Design review of a minibinder against a DUF721 domain-containing protein

The surface covered by the binder ran from a helix of the target across the neighbouring beta strands to a charged loop near the C-terminus. The target was a DUF721 domain-containing protein from Gammaproteobacteria, and the binder was a helical miniprotein of 87 residues. All structures and binding outcomes here were predicted by computer, and none was measured.

Target sequence: MQDKTKENPTNFKAEGKLGMLFEKAKSHNRFNSKFQSQVPAELSGLSLSLVDGQKVFLVASSASVAYRAQKQKKLLLTILKNIEGLSDAKSLAIMVDEKKY

Starting binder sequence: DAEFFEILPKLINLFHPLKLQILGVKMISEEGGDVKRAKREMRKLISALAEALSDLYKNAPESKKEYVKKLKSESISILEDSLNAIN

Here is the predicted structure of the unmutated complex.
Amino acid sequence: MQDKTKENPTNFKAEGKLGMLFEKAKSHNRFNSKFQSQVPAELSGLSLSLVDGQKVFLVASSASVAYRAQKQKKLLLTILKNIEGLSDAKSLAIMVDEKKY
Amino acid sequence: DAEFFEILPKLINLFHPLKLQILGVKMISEEGGDVKRAKREMRKLISALAEALSDLYKNAPESKKEYVKKLKSESISILEDSLNAIN
């Protein structure tokens, strides 16, 4: 659970919808950071996109990264299951992000 | 002014996680899943960011008001267009 005193550092009204936004982003960033710390270097172009139930969606920075990731799904699922909050992961999907942001 | 410079980066840092999550909704759709609930949830988050940027604009130093206005307009449009393109 988040520490509410740290989530709202100013007089900014972060309750309700905005508080939900920061909470969701903070959780997403935590999962992604832990994932990145455990992936092999050749798969560092993967990012956690969404967790939907027991399925984890990953985004690859290139087709080459996606191709390598598809061949290593067992390893990736093992890594994901070792992340606190994702131990229930059963499957994953990988997509290439073709838009540049 | 100190609060503005503290809050602005926190709001900017929300764009990337939102873009990643929208891509995840796209993947659900491409697998034939129902995206109604996911799209509704993402719209709430985008709306919250838009409101936060509007509030930041109101409290922005005069020299930064145009920057925040442009940031809101461009960033929110990108997120909404990405989400609306998902079937």
């Amino acid at each position: 659970m988040q520490d509410k005193t740290k989530e709202n550092p100013t007089n900014f009204k972060a309750e309700g919808k905005l508080g939900m936004l920061f909470e969701k982003a903070k959780s997403h960033n935590r999962f992604n950071s832990k994932f990145q710390s455990q992936v092999p270097a050749e798969l560092s172009g993967l990012s956690l996109s969404l967790v939907d139930g027991q399925k984890v969606f990953l985004v690859a920075s290139s087709a080459s990264v996606a191709y390598r990731a598809q061949k290593q799904k067992k390893l990736l699922l093992t890594i994901l299951k070792n992340i606190e909050g994702l131990s229930d992961a059963k499957s994953l999907a990988i997509m290439v992000d073709e838009k540049k942001y | 002014d100190a609060e503005f410079f503290e809050i602005l980066p926190k709001l900017i840092n929300l764009f990337h996680p939102l873009k990643l999550q929208i891509l995840g909704v796209k993947m659900i759709s491409e697998e034939g899943g129902d995206v109604k609930r996911a799209k509704r949830e993402m719209r709430k988050l985008i709306s919250a960011l838009a409101e936060a940027l509007s509030d930041l604009y109101k409290n922005a130093p005069e020299s930064k008001k145009e920057y925040v206005k442009k940031l809101k307009s461009e960033s929110i449009s990108i997120l909404e267009d990405s989400l609306n393109a998902i079937n």

The binder's first helix supplied most of the starting interface. Its Leu14, Pro17 and Leu18 lay along the target helix, Leu20 and Gly24 made backbone hydrogen bonds to target Ser49, and Leu23, Met27 and Ile28 covered the strands. The second helix added contacts around target Leu21. This design was the first baseline, and each step was built on, and compared with, the best design up to that point.

The first step put tryptophan in place of Gly24 and valine in place of Glu31, and the predicted effect was weaker binding. Gly24 had bonded to target Ser49, and Glu31 had formed a salt bridge with target Lys55. The variant could not be placed reliably, so crowding by the indole ring and loss of the charge pair both remained possible causes.

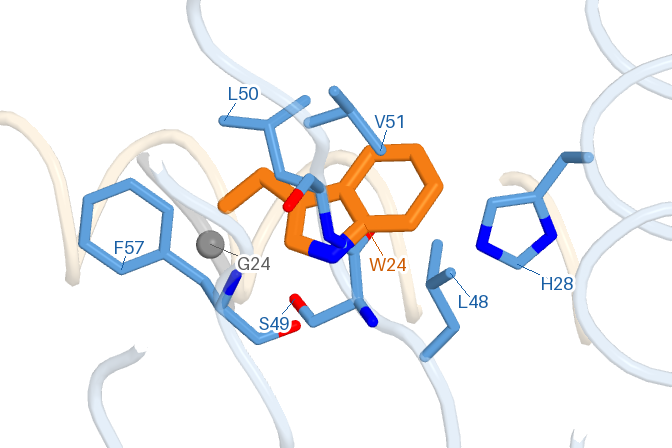
Tryptophan (orange) in place of Gly24 (gray), overlaid on the earlier pose, with target His28, Ser49, Leu50 and Phe57 (blue). Only one of the repeated predictions is pictured each time, with dashes for its possible hydrogen bonds; the text follows the consensus of the predictions, so the two can differ.

With valine in place of Leu49, the binder was predicted to associate less readily. The leucine had rested against target Leu21, which the shorter valine hardly reached, and nearby binder Leu45 lost contact with target Lys24. A new salt bridge from binder Lys19 to target Asp97 apparently did not make up for the looser packing.

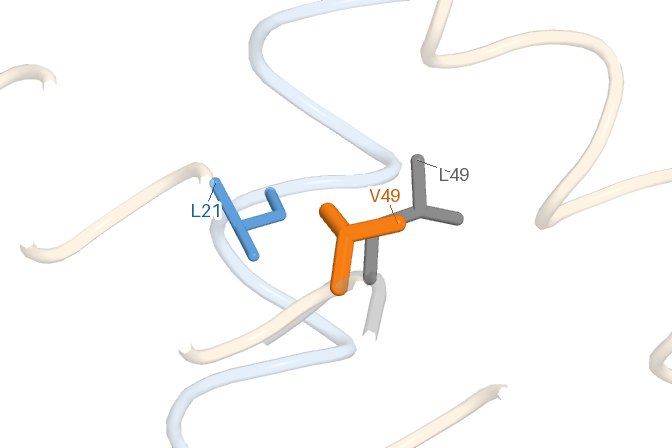
Valine in place of binder Leu49, beside target Leu21.

Modelled binding was severely impaired by tyrosine in place of both Lys10 and Ile28. Lys10 had leaned on target Phe22, while Ile28 had fitted among target Leu50, Asp52 and Phe57. No dependable pose emerged to show whether one ring or both had disturbed the fit.

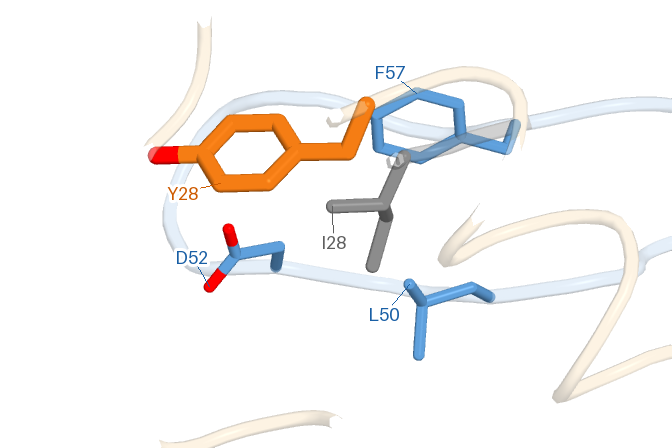
Tyrosine in place of binder Ile28, with target Leu50, Asp52 and Phe57.

The expected effect of leucine in place of Ala48 was weaker binding. The alanine, on the second helix, had sat against target Lys17. The variant's position on the target was uncertain, but a plausible reading was that the gap between the helices was too narrow for leucine. The starting design remained the baseline.

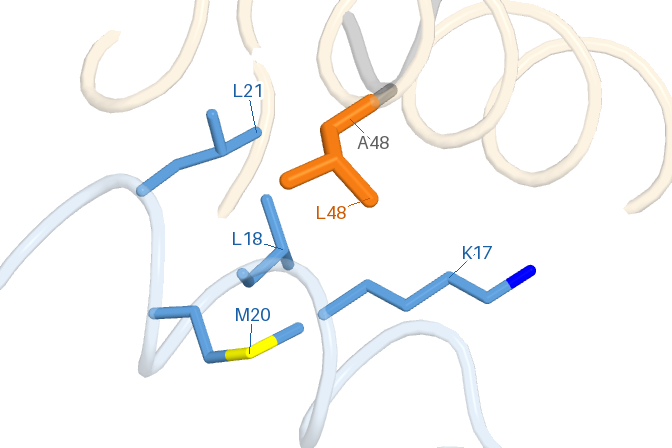
Leucine in place of binder Ala48, with target Lys17, Leu18, Met20 and Leu21.

Arginine in place of Lys19 gave a variant predicted to associate more readily. The lysine had only grazed target Tyr101, whereas arginine formed a salt bridge with target Asp97, probably helped by its longer reach and broad guanidinium group. Binder Met27 also spread onto target Ala93 and Ile94, and binder Ile78 met target Tyr101, although binder Ile28 and Leu49 drew away from target Leu50 and Leu21, respectively. Arg19 was carried forward.

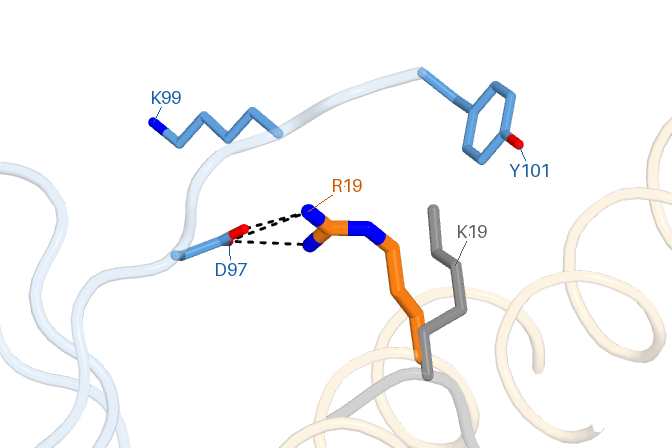
Arginine in place of binder Lys19, with target Asp97, Lys99 and Tyr101.

Computed binding improved with valine in place of Leu14 and isoleucine in place of Pro17. Both kept their target partners, Leu21 and Phe22 for the valine and Ala25 and His28 for the isoleucine. Hydrogen bonds appeared from binder Asn13 to target Asn29 and from binder Gln21 to target Lys24, while binder Leu20 traded target His28 for Val59. Removing a proline, which lacks a backbone NH, may have regularised the helix, but neither substitution was tried alone. Both entered the baseline.

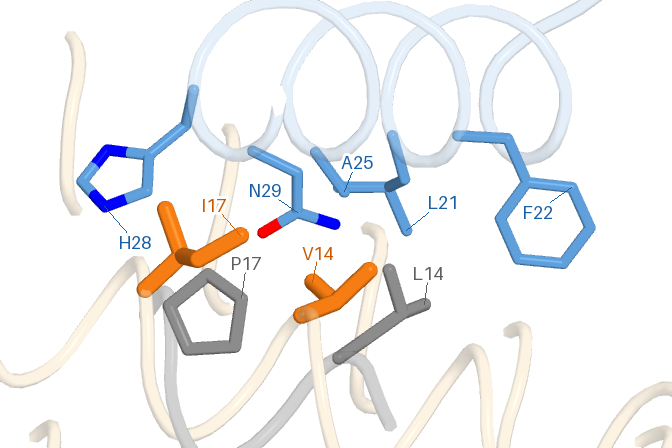
Valine and isoleucine in place of binder Leu14 and Pro17, with target Leu21, Phe22, Ala25 and His28.

Lysine in place of Leu23, with glutamine in place of Met42, made predicted binding neither stronger nor weaker. The lysine still lay against target Val59 and added a salt bridge to Asp97, but gave up the leucine's contact with Met95. Gln42 only brushed target Leu50, and binder Gln21 lost its hydrogen bond. Gains and losses may have cancelled, and neither substitution was kept.

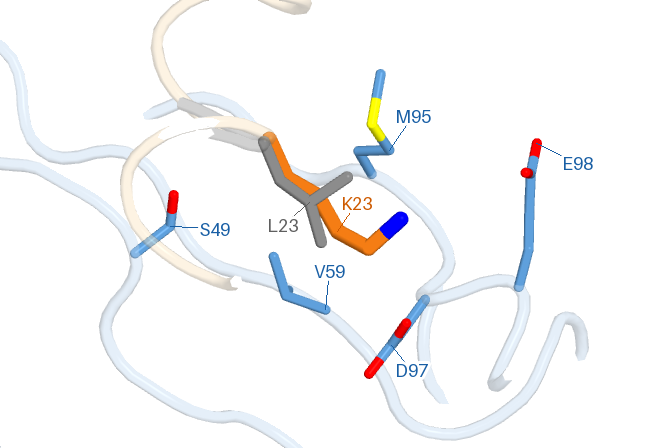
Lysine in place of binder Leu23, with target Val59, Met95 and Asp97.

With threonine in place of Gly24, the binder was expected to associate far less readily. Threonine hydrogen-bonded to target Ser49 and touched Leu50 and Phe57, yet binder Leu23, Lys26 and Met27 lost their respective contacts with target Val59, Met95 and Ala93. Glycine probably let the helix lie close to the strands, so that a side chain here acted as a wedge despite making contacts of its own.

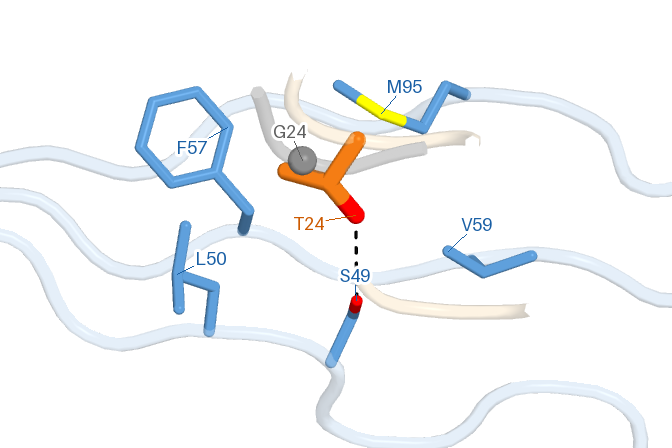
Threonine in place of binder Gly24, with target Ser49, Leu50 and Phe57.

Modelled binding was essentially unchanged by serine in place of Ala48 and aspartate in place of Glu51. Serine sat against target Lys17 and Leu21 as alanine had, and aspartate preserved the salt bridge to that lysine. Small size at one position and negative charge at the other seemed sufficient. The baseline stood.

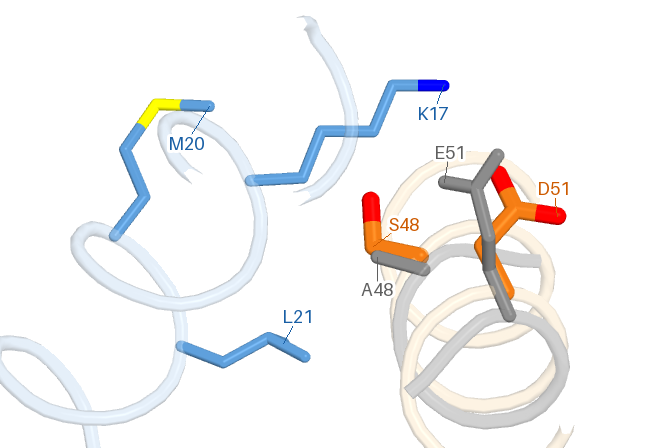
Serine and aspartate in place of binder Ala48 and Glu51, with target Lys17, Met20 and Leu21.

The predicted effect of isoleucine in place of Gln21 and glycine in place of Ile78 was weaker binding. Gln21 had hydrogen-bonded to target Lys24 and touched Leu50, while isoleucine, with no polar group to offer, rested on target His28. On the third helix, Gly78 kept little of the contact with target Tyr101. Either loss could have been responsible, and both substitutions were dropped.

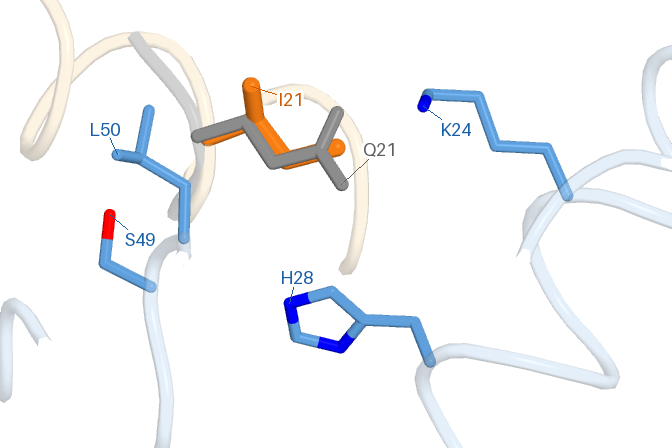
Isoleucine in place of binder Gln21, with target Lys24, His28, Ser49 and Leu50.

A variant with tryptophan in place of Leu23 and histidine in place of Ile28 was predicted to associate much less readily. Locally, the contacts did not explain this: tryptophan added target Val96 to the leucine's partners, and histidine stayed on target Phe57 while hydrogen-bonding to Asp52. The rings may have displaced their neighbours, since binder Gln21 lost its bond to target Lys24 and binder Lys26 left target Met95.

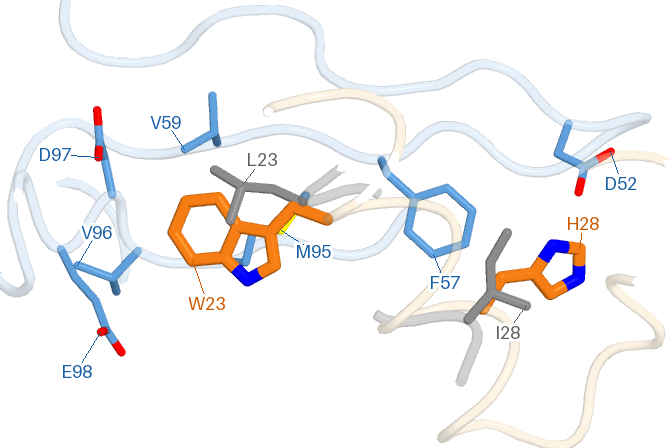
Tryptophan and histidine in place of binder Leu23 and Ile28, with target Asp52, Phe57, Val59, Met95 and Asp97.

Computed binding stayed about the same with glutamate in place of Asp55. Neither residue made a lasting contact with the target, and the charge was conserved, so there was little for the interface to register. Asp55 was retained.

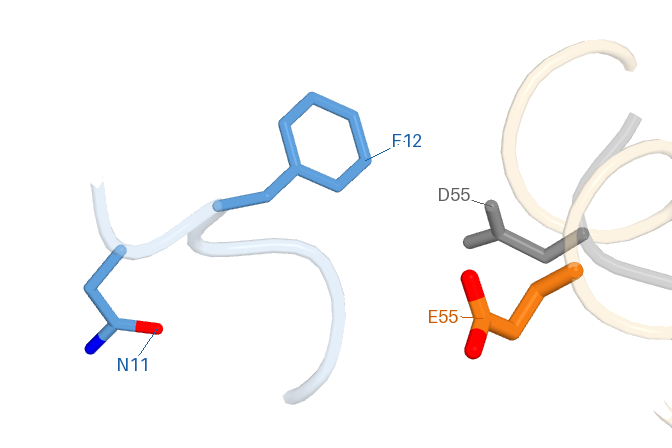
Glutamate in place of binder Asp55, with target Asn11 and Phe12.

Phenylalanine in place of Leu20, with threonine in place of Ile28, was expected to make binding far weaker. Phe20 kept the backbone bond to target Ser49 and reached Ser47, but the smaller, more polar Thr28 scarcely met target Asp52 and Phe57. Binder Leu23 and Lys26 also slipped off target Asp97 and Met95. Poorer coverage of the strands was a likely cause, though the substitutions could not be separated.

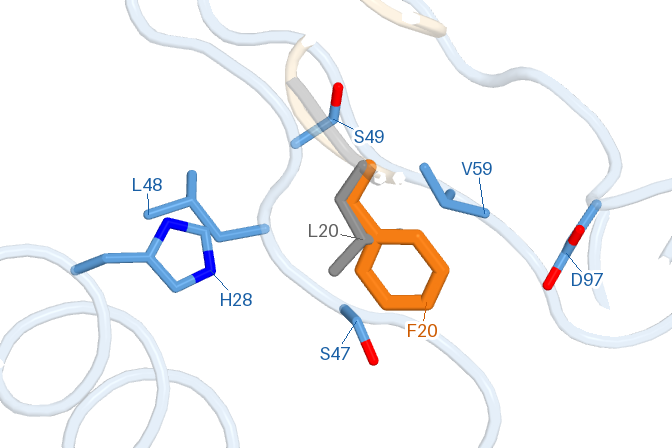
Phenylalanine in place of binder Leu20, with target His28, Ser47, Ser49 and Val59.

With valine in place of Gln21 and isoleucine in place of Lys26, the binder was predicted to associate far less readily. Gln21 had engaged target Lys24 and Leu50, and Lys26 had lain along target Met95. The variant adopted a different pose, in which Val21 had no consistent partner and Ile26 touched target Thr10. That shift suggested the original arrangement had lost its support, and the baseline was kept.

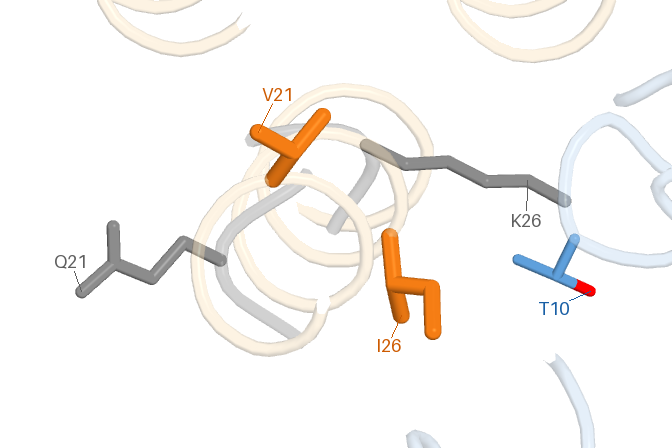
Valine and isoleucine in place of binder Gln21 and Lys26, with target Thr10 and the old binder overlaid on the new pose.

Modelled binding improved with isoleucine in place of Glu6 and asparagine in place of Gln21. Asparagine, an amide one carbon shorter than glutamine, kept the bond to target Lys24 and the contact with Leu50, and added a hydrogen bond to the backbone of target Ser49. Binder Arg37 regained a salt bridge with target Asp52. Ile6 merely skimmed target Phe12, where Glu6 had held no stable contact, so Asn21 looked the likelier contributor, though it was not isolated. Both were carried forward.

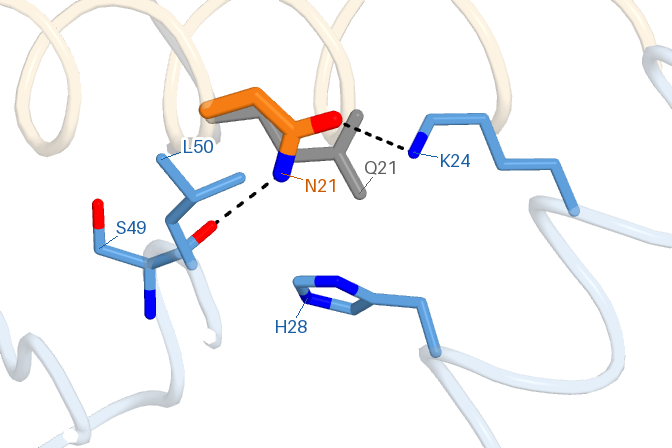
Asparagine in place of binder Gln21, with target Lys24, His28, Ser49 and Leu50.

The predicted effect of methionine in place of Val14 was weaker binding. Valine had touched target Leu21, and methionine extended further, to Lys24 and Ala25. However, binder Asn13 lost its hydrogen bond to target Asn29, and binder Leu18 came off target Lys24. The long side chain probably intruded on its neighbours, and Val14 stayed.

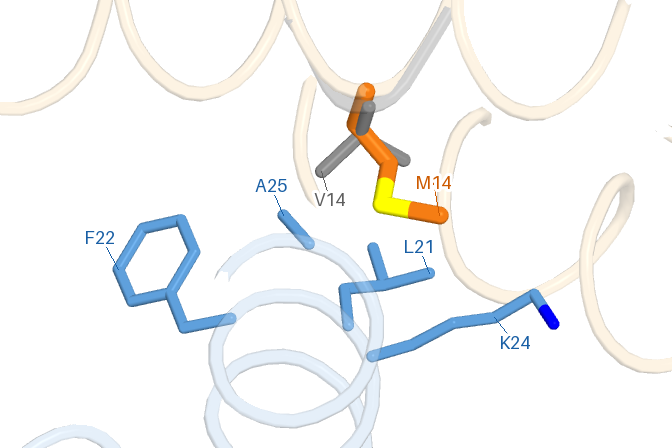
Methionine in place of binder Val14, with target Leu21, Phe22, Lys24 and Ala25.

With valine in place of Ile6, the binder was expected to associate about as readily as the baseline. The faint contact with target Phe12 disappeared, which suggested that it had contributed little. Ile6 was retained.

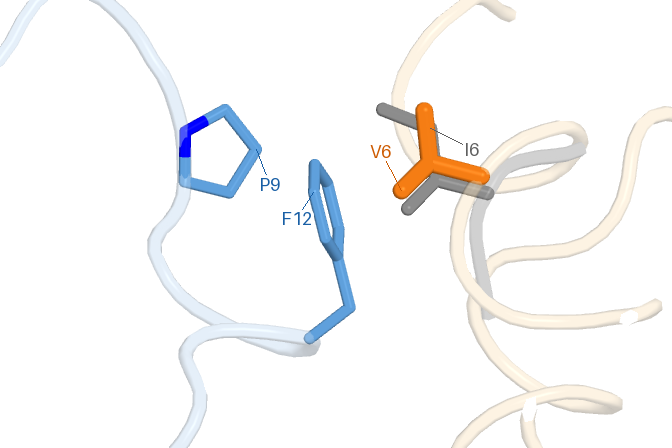
Valine in place of binder Ile6, with target Pro9 and Phe12.

Computed binding was impaired by proline in place of Arg19 and serine in place of Leu45. Proline removed the salt bridge to target Asp97 and may have strained the helix. Serine replaced the leucine's packing against target Met20 and Lys24 with a hydrogen bond to that lysine, which no longer bonded to binder Asn21. The cost could not be assigned to either substitution, and neither was kept.

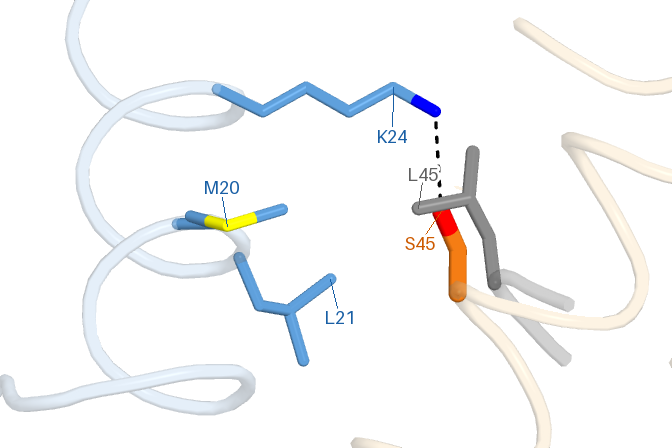
Serine in place of binder Leu45, with target Met20, Leu21 and Lys24.

The highest-ranked design in the series differed from the start by Ile6, Val14, Ile17, Arg19 and Asn21. Its predicted binding was far better than that of the starting design, and its interface was modelled with confidence.

Final binder sequence: DAEFFIILPKLINVFHILRLNILGVKMISEEGGDVKRAKREMRKLISALAEALSDLYKNAPESKKEYVKKLKSESISILEDSLNAIN

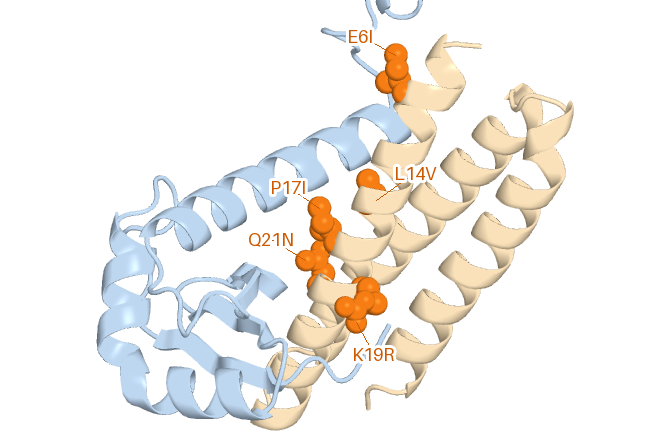
The whole final complex, with the target in pale blue, the binder in pale orange and the side chains that differ from the start as orange spheres.

Overall, the predictions favored a first helix lying close against the target's strands. Binder Leu20 and Gly24 made backbone bonds to target Ser49, while Leu23, Lys26, Met27 and Ile28 covered the hydrophobic patch around target Phe57, Val59 and Met95. Glycine was preferred at position 24, where threonine alone carried a large penalty. Isoleucine was the safest choice at 28, since tyrosine, histidine and threonine all appeared in much poorer variants, although always with a second substitution.

Along the target helix, the predictions favored compact hydrophobic residues, with valine at binder position 14 and isoleucine at 17, backed by leucines at 45 and 49 and a small residue at 48. The preferred polar groups were arginine at 19 for target Asp97 and an amide at 21, with asparagine reaching both target Lys24 and Ser49. Binder Glu31, Arg37 and Glu51 complemented the charges of target Lys55, Asp52 and Lys17, while binder positions 6 and 55 tolerated conservative exchanges. On this computed evidence, the things to avoid were added bulk at binder positions 14, 24 and 48, probably also proline at 17 or 19 and nonpolar residues at 21, and any new contact that lifted neighbouring side chains off the strands.